The target is a DnaA N-terminal domain-containing protein from Bacillota, and the sequence used here may be just one domain of it.

Target sequence: MDYNEKQNAGNASTFGMKTEEYVAENSDAILERVKEYCRERMTEAVYDFYIKDLKVTGVTRYMTITLVVRSKFTLAVVSDRYGKMLEEAFEAVLGTAVHLQFETALEAESKNERS

The starting design is a 78-residue minibinder with three helices: VARRRRRRRRRRRRALRALLDLFEPIMENPDVSPALKRRIQSLVDRFLDERLPPDEFERVSRRLRALIKRLVRKDRAA

Modelled complex:
């Protein structure tokens, strides 16, 4: 256990602020910084086509960050061509290595879905 | 000057949205041949990587969409 079990009532420690929970709670701000990193490394057209509309949908164990894209084809392009750059961008913003997973909006919707 | 830049950005975004709306259904259509899908992706990637002036960007985007539509029609007719 990395965190001291002593109670700090009313004064939450800032140790471990780069946890999965912190990243999930601050995902929009973190992703905005990641997107800025990518924007400097590609044309505005590539950025607008593949990167601008990314969203974080989940953060799970081992700093695994799930990103949603519009379609199966866009997922293939982003994961194949930009996945390493996105991992580098997240690491630059967070100070720790991450693992990325990608899903489509359709997959997310069908899980919440009518059968 | 600032308003012109915003107007140019909106036109670029509109052109890209139109291209994406054409491109994604084609790429996900199982009746479109894999060879044609690769060719279309290559054309789109070249377009996205070019640093075209704003006025040319919209014009080339329209021509690219028209070309893609012709290629898909020809593929289905064969």
């Amino acid at each position: 256990m990395d965190y001291n079990e002593k109670q700090n009532a009313g004064n939450a420690s800032t140790f471990g602020m780069k946890t999965e929970e912190y990243v999930a709670e601050n995902s929009d701000a973190i992703l905005e910084r990641v997107k800025e990193y990518c924007r400097e490394r590609m044309t505005e057209a590539v950025y607008d086509f593949y990167i601008k509309d990314l969203k974080v949908t989940g953060v799970t164990r081992y700093m695994t960050i799930t990103l949603v894209v519009r379609s199966k084809f866009t997922l293939a392009v982003v994961s194949d061509r930009y996945g390493k750059m996105l991992e580098e961008a997240f690491e630059a913003v967070l100070g720790t290595a991450v693992h990325l997973q990608f899903e489509t909006a359709l997959e997310a919707e069908s899980k919440n879905e009518r059968s | 000057v600032a308003r012109r830049r915003r107007r140019r950005r909106r036109r670029r975004r509109r052109a890209l949205r139109a291209l994406l709306d054409l491109f994604e259904p084609i790429m996900e259509n199982p009746d479109v041949s894999p060879a044609l899908k690769r060719r279309i992706q290559s054309l789109v990637d070249r377009f996205l990587d070019e640093r075209l002036p704003p006025d040319e960007f919209e014009r080339v985007s329209r021509r690219l969409r028209a070309l893609i539509k012709r290629l898909v029609r020809k593929d289905r007719a064969a």

The site is mostly helical. One stretch of the target, from Met42 to Lys52, presents the acidic Glu44 and Asp48 beside the nonpolar Ala45 and Val46 and the aromatic Phe49 and Tyr50. Another, from Arg70 to Tyr82, surrounds Phe73 with polar and basic side chains. The binder faces both with its first two helices.

All the structures and outcomes that follow are computed, and none is measured. Each variant is built on the incumbent, meaning the best design so far, and compared with it.

The first variant swaps the binder's Arg3 to Gly and Arg12 to Tyr, and is likely a better binder than the starting design. Position 3 has no steady target contact in either form. Arg12, in the first helix, forms salt bridges with the target's Glu44 and Asp48. Tyr12 still packs against Glu44 and hydrogen-bonds to Asp48 and the backbone of Ala45. A rigid ring with a polar tip may suit this edge of the site, though the swaps are not tested separately. Both are kept, despite the loss of the binder's Leu16 packing on Ala45 and its Asp21 salt bridge to Arg70.

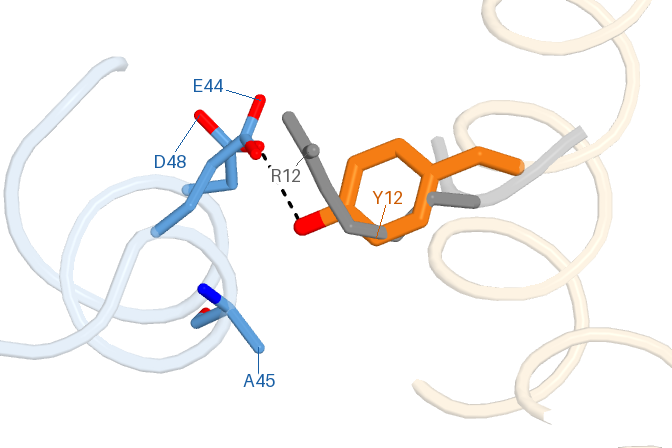
Arg12 to Tyr beside the target's Glu44, Ala45 and Asp48, with the old side chain gray, the new one orange and target residues blue. In every panel, a dashed line is a polar contact in that particular model; only those that persist from model to model count as bonds in the text.

Here, swapping Arg9 to Leu and Arg17 to Leu in the first helix sharply lowers predicted binding. Arg9 pairs with the target's Glu44 in the incumbent, while Arg17 has no steady partner. Leucine cannot make that salt bridge, which may matter, but the variant has no reliable placement on the target to inspect. Both arginines stay.

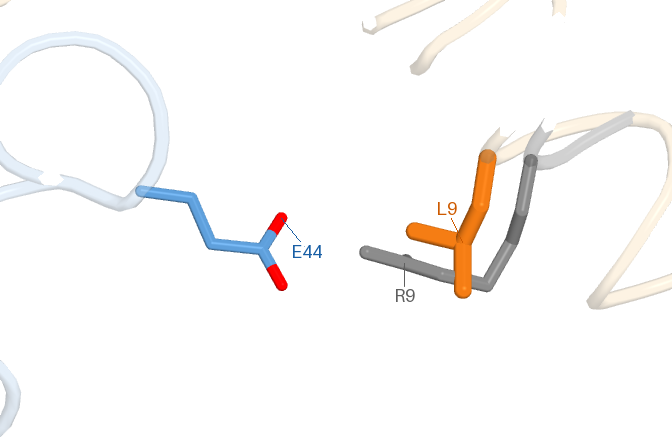
Arg9 to Leu, with the target's Glu44.

With Gln41 to Asp in the second helix, the binder's modelled hold is looser. The glutamine hydrogen-bonds to the target's Tyr50 and packs against Phe73. Aspartate keeps the packing but trades the hydrogen bond for a salt bridge to Arg81. On this incumbent the trade apparently does not pay, and Gln41 remains.

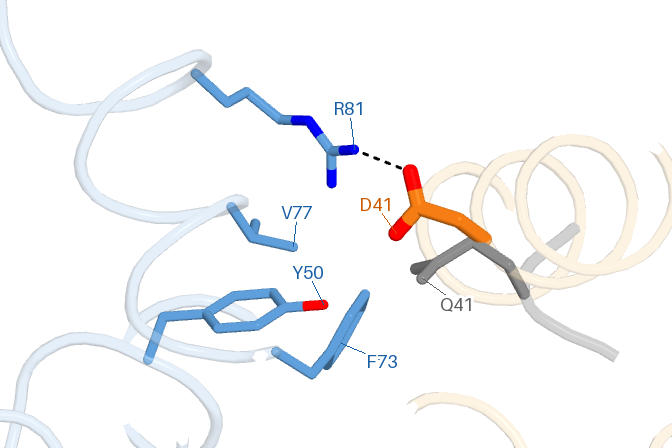
Gln41 to Asp among the target's Tyr50, Phe73, Val77 and Arg81.

Glu28 to Ala, in the first helix, likely gives a poorer binder than the incumbent. The glutamate accepts hydrogen bonds from the target's Ser71 and the backbone of Lys72, whereas alanine makes no steady contact. Carboxylates are good partners for exposed backbone amides, so this probably removes a useful anchor. The swap is dropped.

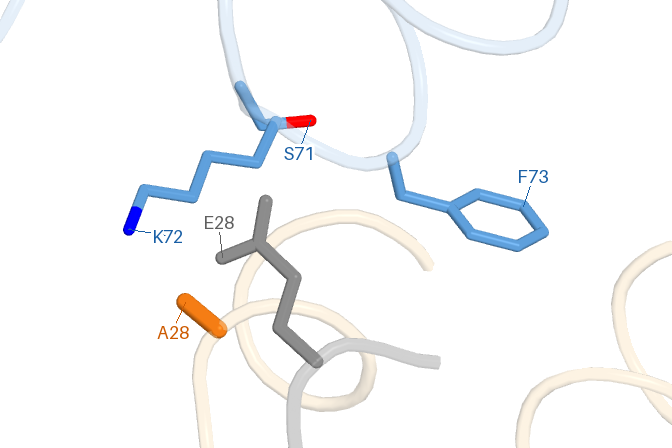
Glu28 to Ala, with the target's Ser71, Lys72 and Phe73.

Swapping Leu20 to Ala in the same helix lowers predicted binding. Leucine lies against both the target's Phe49 and Arg70, while alanine reaches only Phe49. The binder's Tyr12 picks up packing on Ala45, but the leucine's bulk seems to be worth more, and it stays.

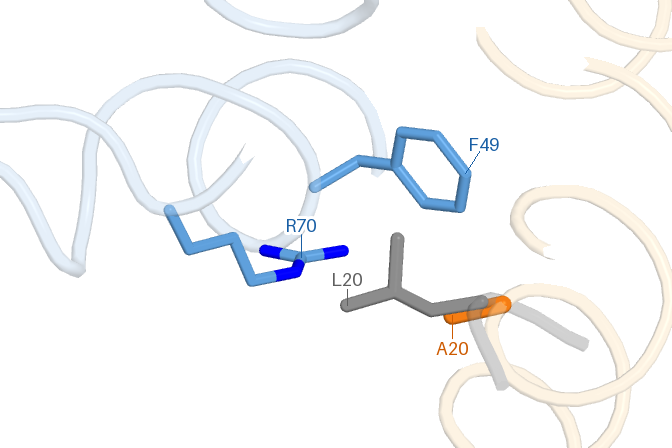
Leu20 to Ala, with the target's Phe49 and Arg70.

When Glu24 goes to Gln and Asp49 to Thr, the expected hold is much looser. Glu24, in the first helix, packs against the target's Arg70, forms a salt bridge with it, and hydrogen-bonds to Ser71 and Thr74. Asp49, in the second, only grazes the target's Thr43 and Val46. Losing Glu24's charge is the natural suspect, but two swaps and no trustworthy model of the complex leave that unproven. Neither is kept.

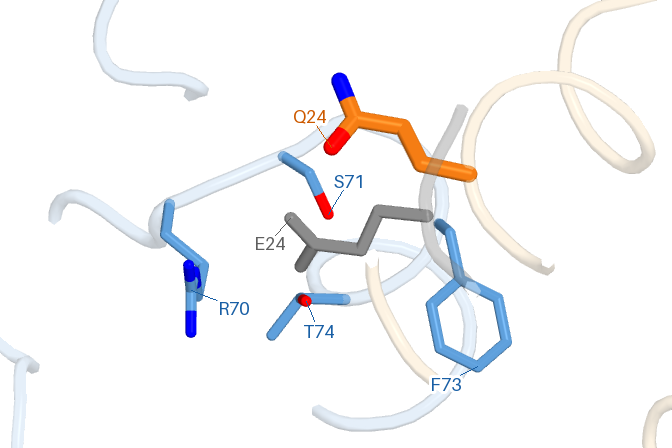
Glu24 to Gln near the target's Arg70, Ser71, Phe73 and Thr74.

Phe23 to Thr, in the first helix, likely makes a better binder than the incumbent. The phenylalanine packs against the target's Phe49 and Phe73, and threonine touches only Phe73. The binder's Arg17 also comes close to the like-charged Arg70. These contacts do not explain the gain, although a smaller side chain might let the helix settle more comfortably. Thr23 is carried forward.

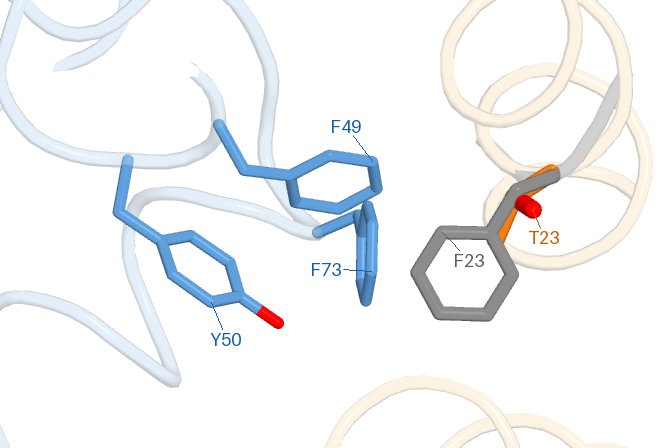
Phe23 to Thr beside the target's Phe49, Tyr50 and Phe73.

Here Leu16 to Asn, in the first helix, greatly lowers predicted binding. Leucine covers the target's Ala45, Asp48 and Phe49. Asparagine keeps only the Phe49 packing and adds a hydrogen bond to the Ala45 backbone. Meanwhile the binder's Tyr12 loses hydrogen bonds to Glu44 and Asp48, and its Asp45 loses one to Tyr50. A polar amide seems a poor filling for this spot, so Leu16 stays.

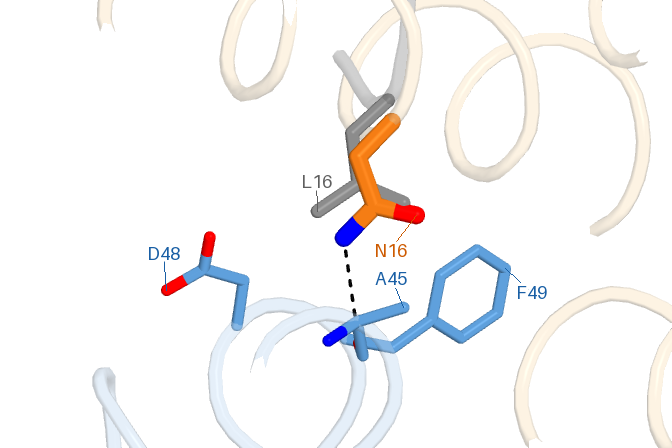
Leu16 to Asn, with the target's Ala45, Asp48 and Phe49.

With Glu24 to Asp and Leu48 to Met, the modelled hold is far looser. Glu24 normally reaches the target's Arg70 and Ser71. Leu48, in the second helix, nestles among Ala45, Val46, Phe49 and Tyr50, its backbone hydrogen-bonded to Thr43. Aspartate keeps the charge but shortens the reach, and methionine replaces a branched shape with a flexible one. Either could be responsible, and no dependable bound arrangement emerges. Both are discarded.

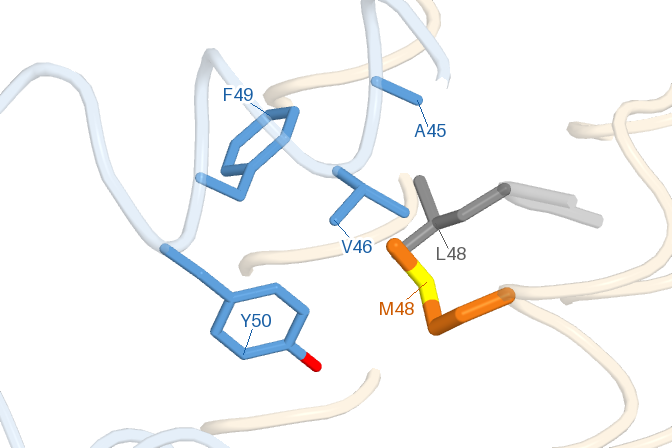
Leu48 to Met among the target's Ala45, Val46, Phe49 and Tyr50.

Gln41 to Asp together with Asp49 to Asn likely gives a much better binder than the incumbent. Asp41 forms a salt bridge with the target's Arg81, giving up the glutamine's contacts with Tyr50 and Phe73, and the binder's Asp45 also lets go of Tyr50. Asn49, like its predecessor, merely brushes Thr43 and Val46.

Recall that Asp41 alone was unfavorable before Thr23 arrived. That new background may matter, or Asn49 may offset the added negative charge on the helix. This variant cannot tell us which, and both swaps join the incumbent.

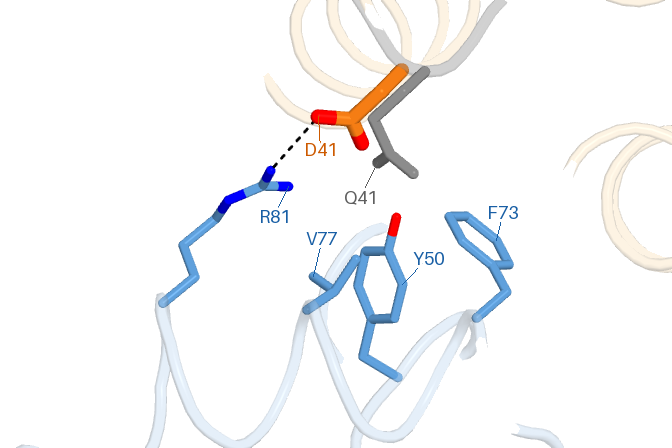
Gln41 to Asp, with the target's Tyr50, Phe73, Val77 and Arg81.

Swapping Leu71 to Met in the binder's third helix lowers predicted binding. Neither side chain has a steady target contact, yet the binder's Thr23 loses its packing on Phe73. Any effect is presumably indirect, perhaps through how the helices fit together. Leu71 stays.

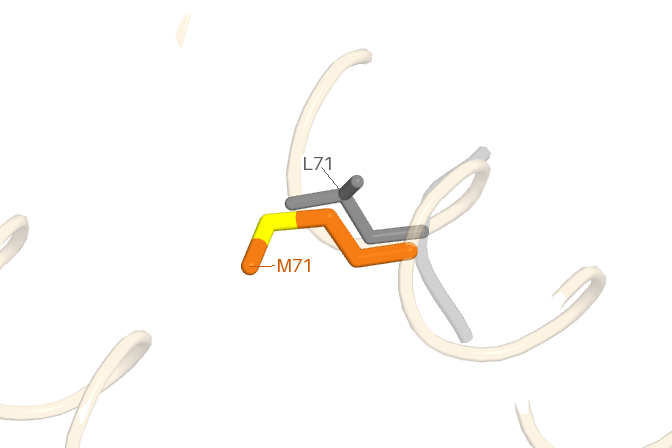
Leu71 to Met, with no target residue near enough to be drawn.

With Leu16 to Asn and Glu28 to Ala combined, the expected hold is much looser. Asn16 exchanges packing on the target's Asp48 and Phe49 for a hydrogen bond to the Ala45 backbone. Ala28 gives up hydrogen bonds to Ser71 and the backbone of Lys72 and Phe73. The binder's Tyr12 loses its bond to Asp48 and its Thr23 leaves Phe73, although Asp21 regains Arg70. The result agrees with each swap's earlier showing, and neither is kept.

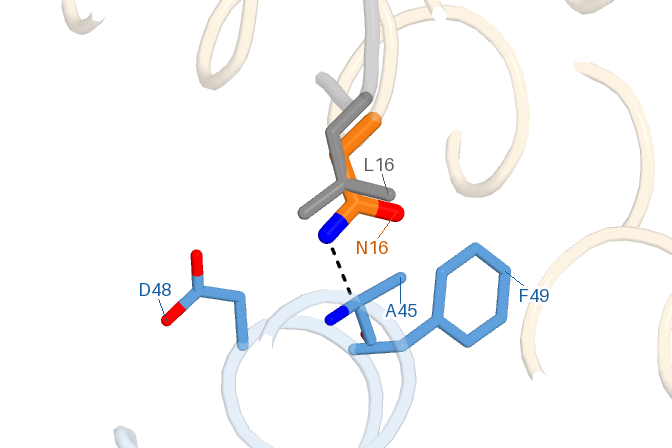
Leu16 to Asn against the target's Ala45, Asp48 and Phe49.

Glu28 to Ile with Asp41 to Glu likely makes a far poorer binder than the incumbent. The binder shifts on the target. Ile28 lands on Val46, away from the glutamate's hydrogen-bond partners, while Glu41 leaves Arg81 for Arg70, Ser71, Thr74 and Phe73. The binder's Glu24 loses Arg70 and its Leu16 loses Phe49. The new contacts seem to come at the expense of a better arrangement, so both swaps are dropped.

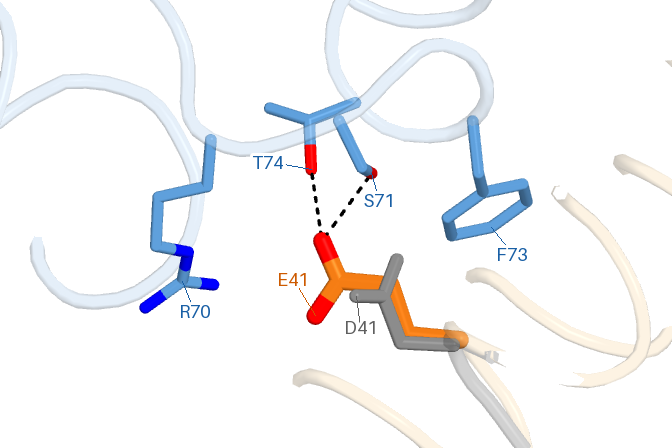
Asp41 to Glu near the target's Arg70, Ser71, Phe73 and Thr74, with the old binder laid onto the new pose.

Here Leu16 to Asn and Phe47 to Leu steeply lower predicted binding, leaving no credible docked structure. The leucine that covers the target's Asp48 and Phe49 is gone again. Phe47, in the second helix, has no steady target contact, though it may support the fold. Its share of the loss is unknown, and the incumbent stands.

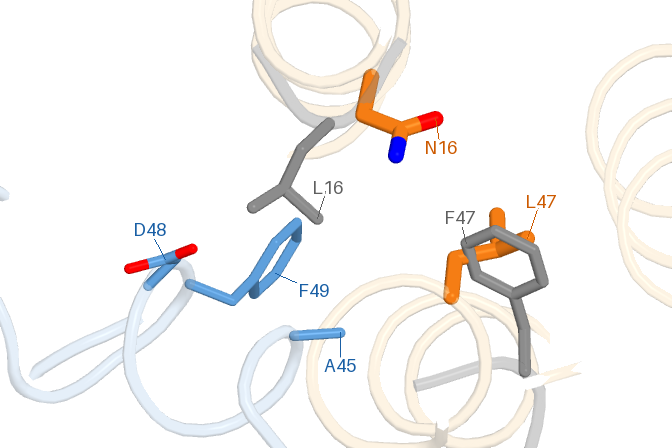
Leu16 to Asn and Phe47 to Leu, with the variant laid onto the earlier design's pose beside the target's Ala45, Asp48 and Phe49.

When Asp45 goes to Ser and Arg65 to Thr, the modelled hold is looser. Asp45, in the second helix, forms a salt bridge with the target's Arg81, which serine scarcely reaches. Position 65, in the third helix, has no steady contact either way. The lost charge pair is the likelier cause, though it is not isolated. Neither swap is kept.

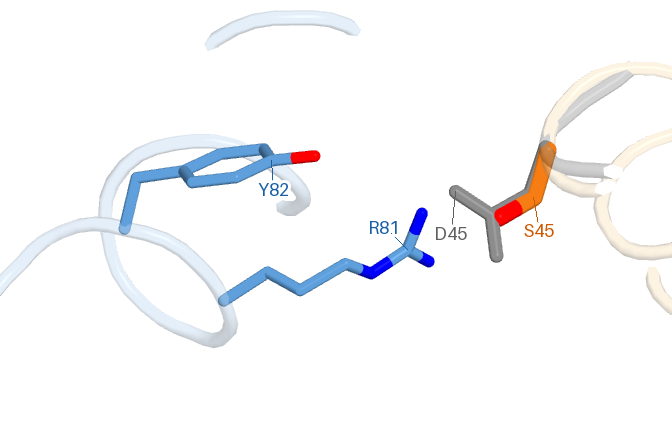
Asp45 to Ser, with the target's Arg81 and Tyr82.

Leu16 to Asn, alone on the present incumbent, likely gives a poorer binder. Asparagine touches the target's Phe49 and bonds to the Ala45 backbone but loses the packing on Asp48, and the binder's Tyr12 again loses hydrogen bonds to Glu44 and Asp48. New salt bridges from the binder's Arg17 to Asp53 and Asp21 to Arg70 do not compensate. The recurring loss suggests that Leu16 helps seat Tyr12, and the leucine stays.

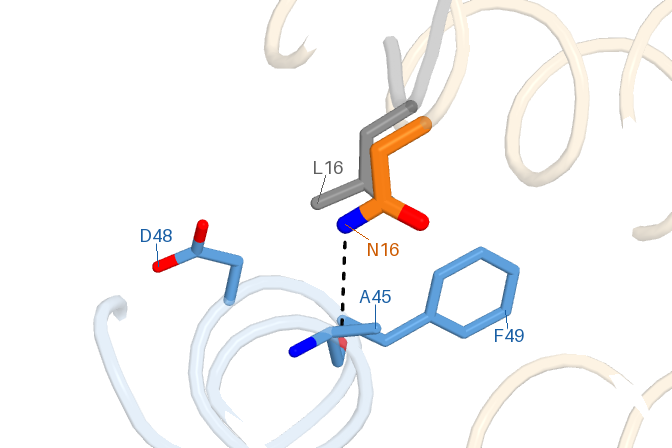
Leu16 to Asn beside the target's Ala45, Asp48 and Phe49.

The best design overall carries Arg3 to Gly, Arg12 to Tyr, Phe23 to Thr, Gln41 to Asp and Asp49 to Asn. It is predicted to bind far better than the starting design, and its interface is modelled with confidence.

Final sequence: VAGRRRRRRRRYRRALRALLDLTEPIMENPDVSPALKRRIDSLVDRFLNERLPPDEFERVSRRLRALIKRLVRKDRAA

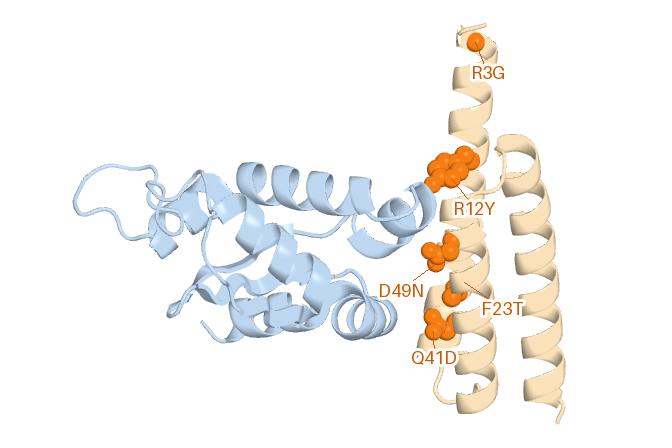
The whole final complex, with the target pale blue, the binder pale orange and the side chains that differ from the start as orange spheres.

The predictions favor a nonpolar center around the target's Phe49, supplied by the binder's Leu16, Leu20 and Leu48, with support from Leu19 and Val44. Beside the target's Phe73, they prefer threonine to phenylalanine at binder position 23.

Around that center they favor well-placed polar groups. The binder's Arg9 and Tyr12 meet the target's Glu44 and Asp48, its Glu24 and Glu28 meet the stretch from Arg70 to Phe73, and its Asp41 and Asp45 meet Arg81. Asp41 is favored only in the company of Thr23 and Asn49. The evidence for positions 9, 12, 24, 45 and 48 comes from paired swaps and is less certain.

The predictions argue against asparagine at binder position 16, trimming Leu20 to alanine and removing the carboxylate at 28. They also caution against assuming that a conservative swap is harmless, or that an extra salt bridge will make up for disturbed packing.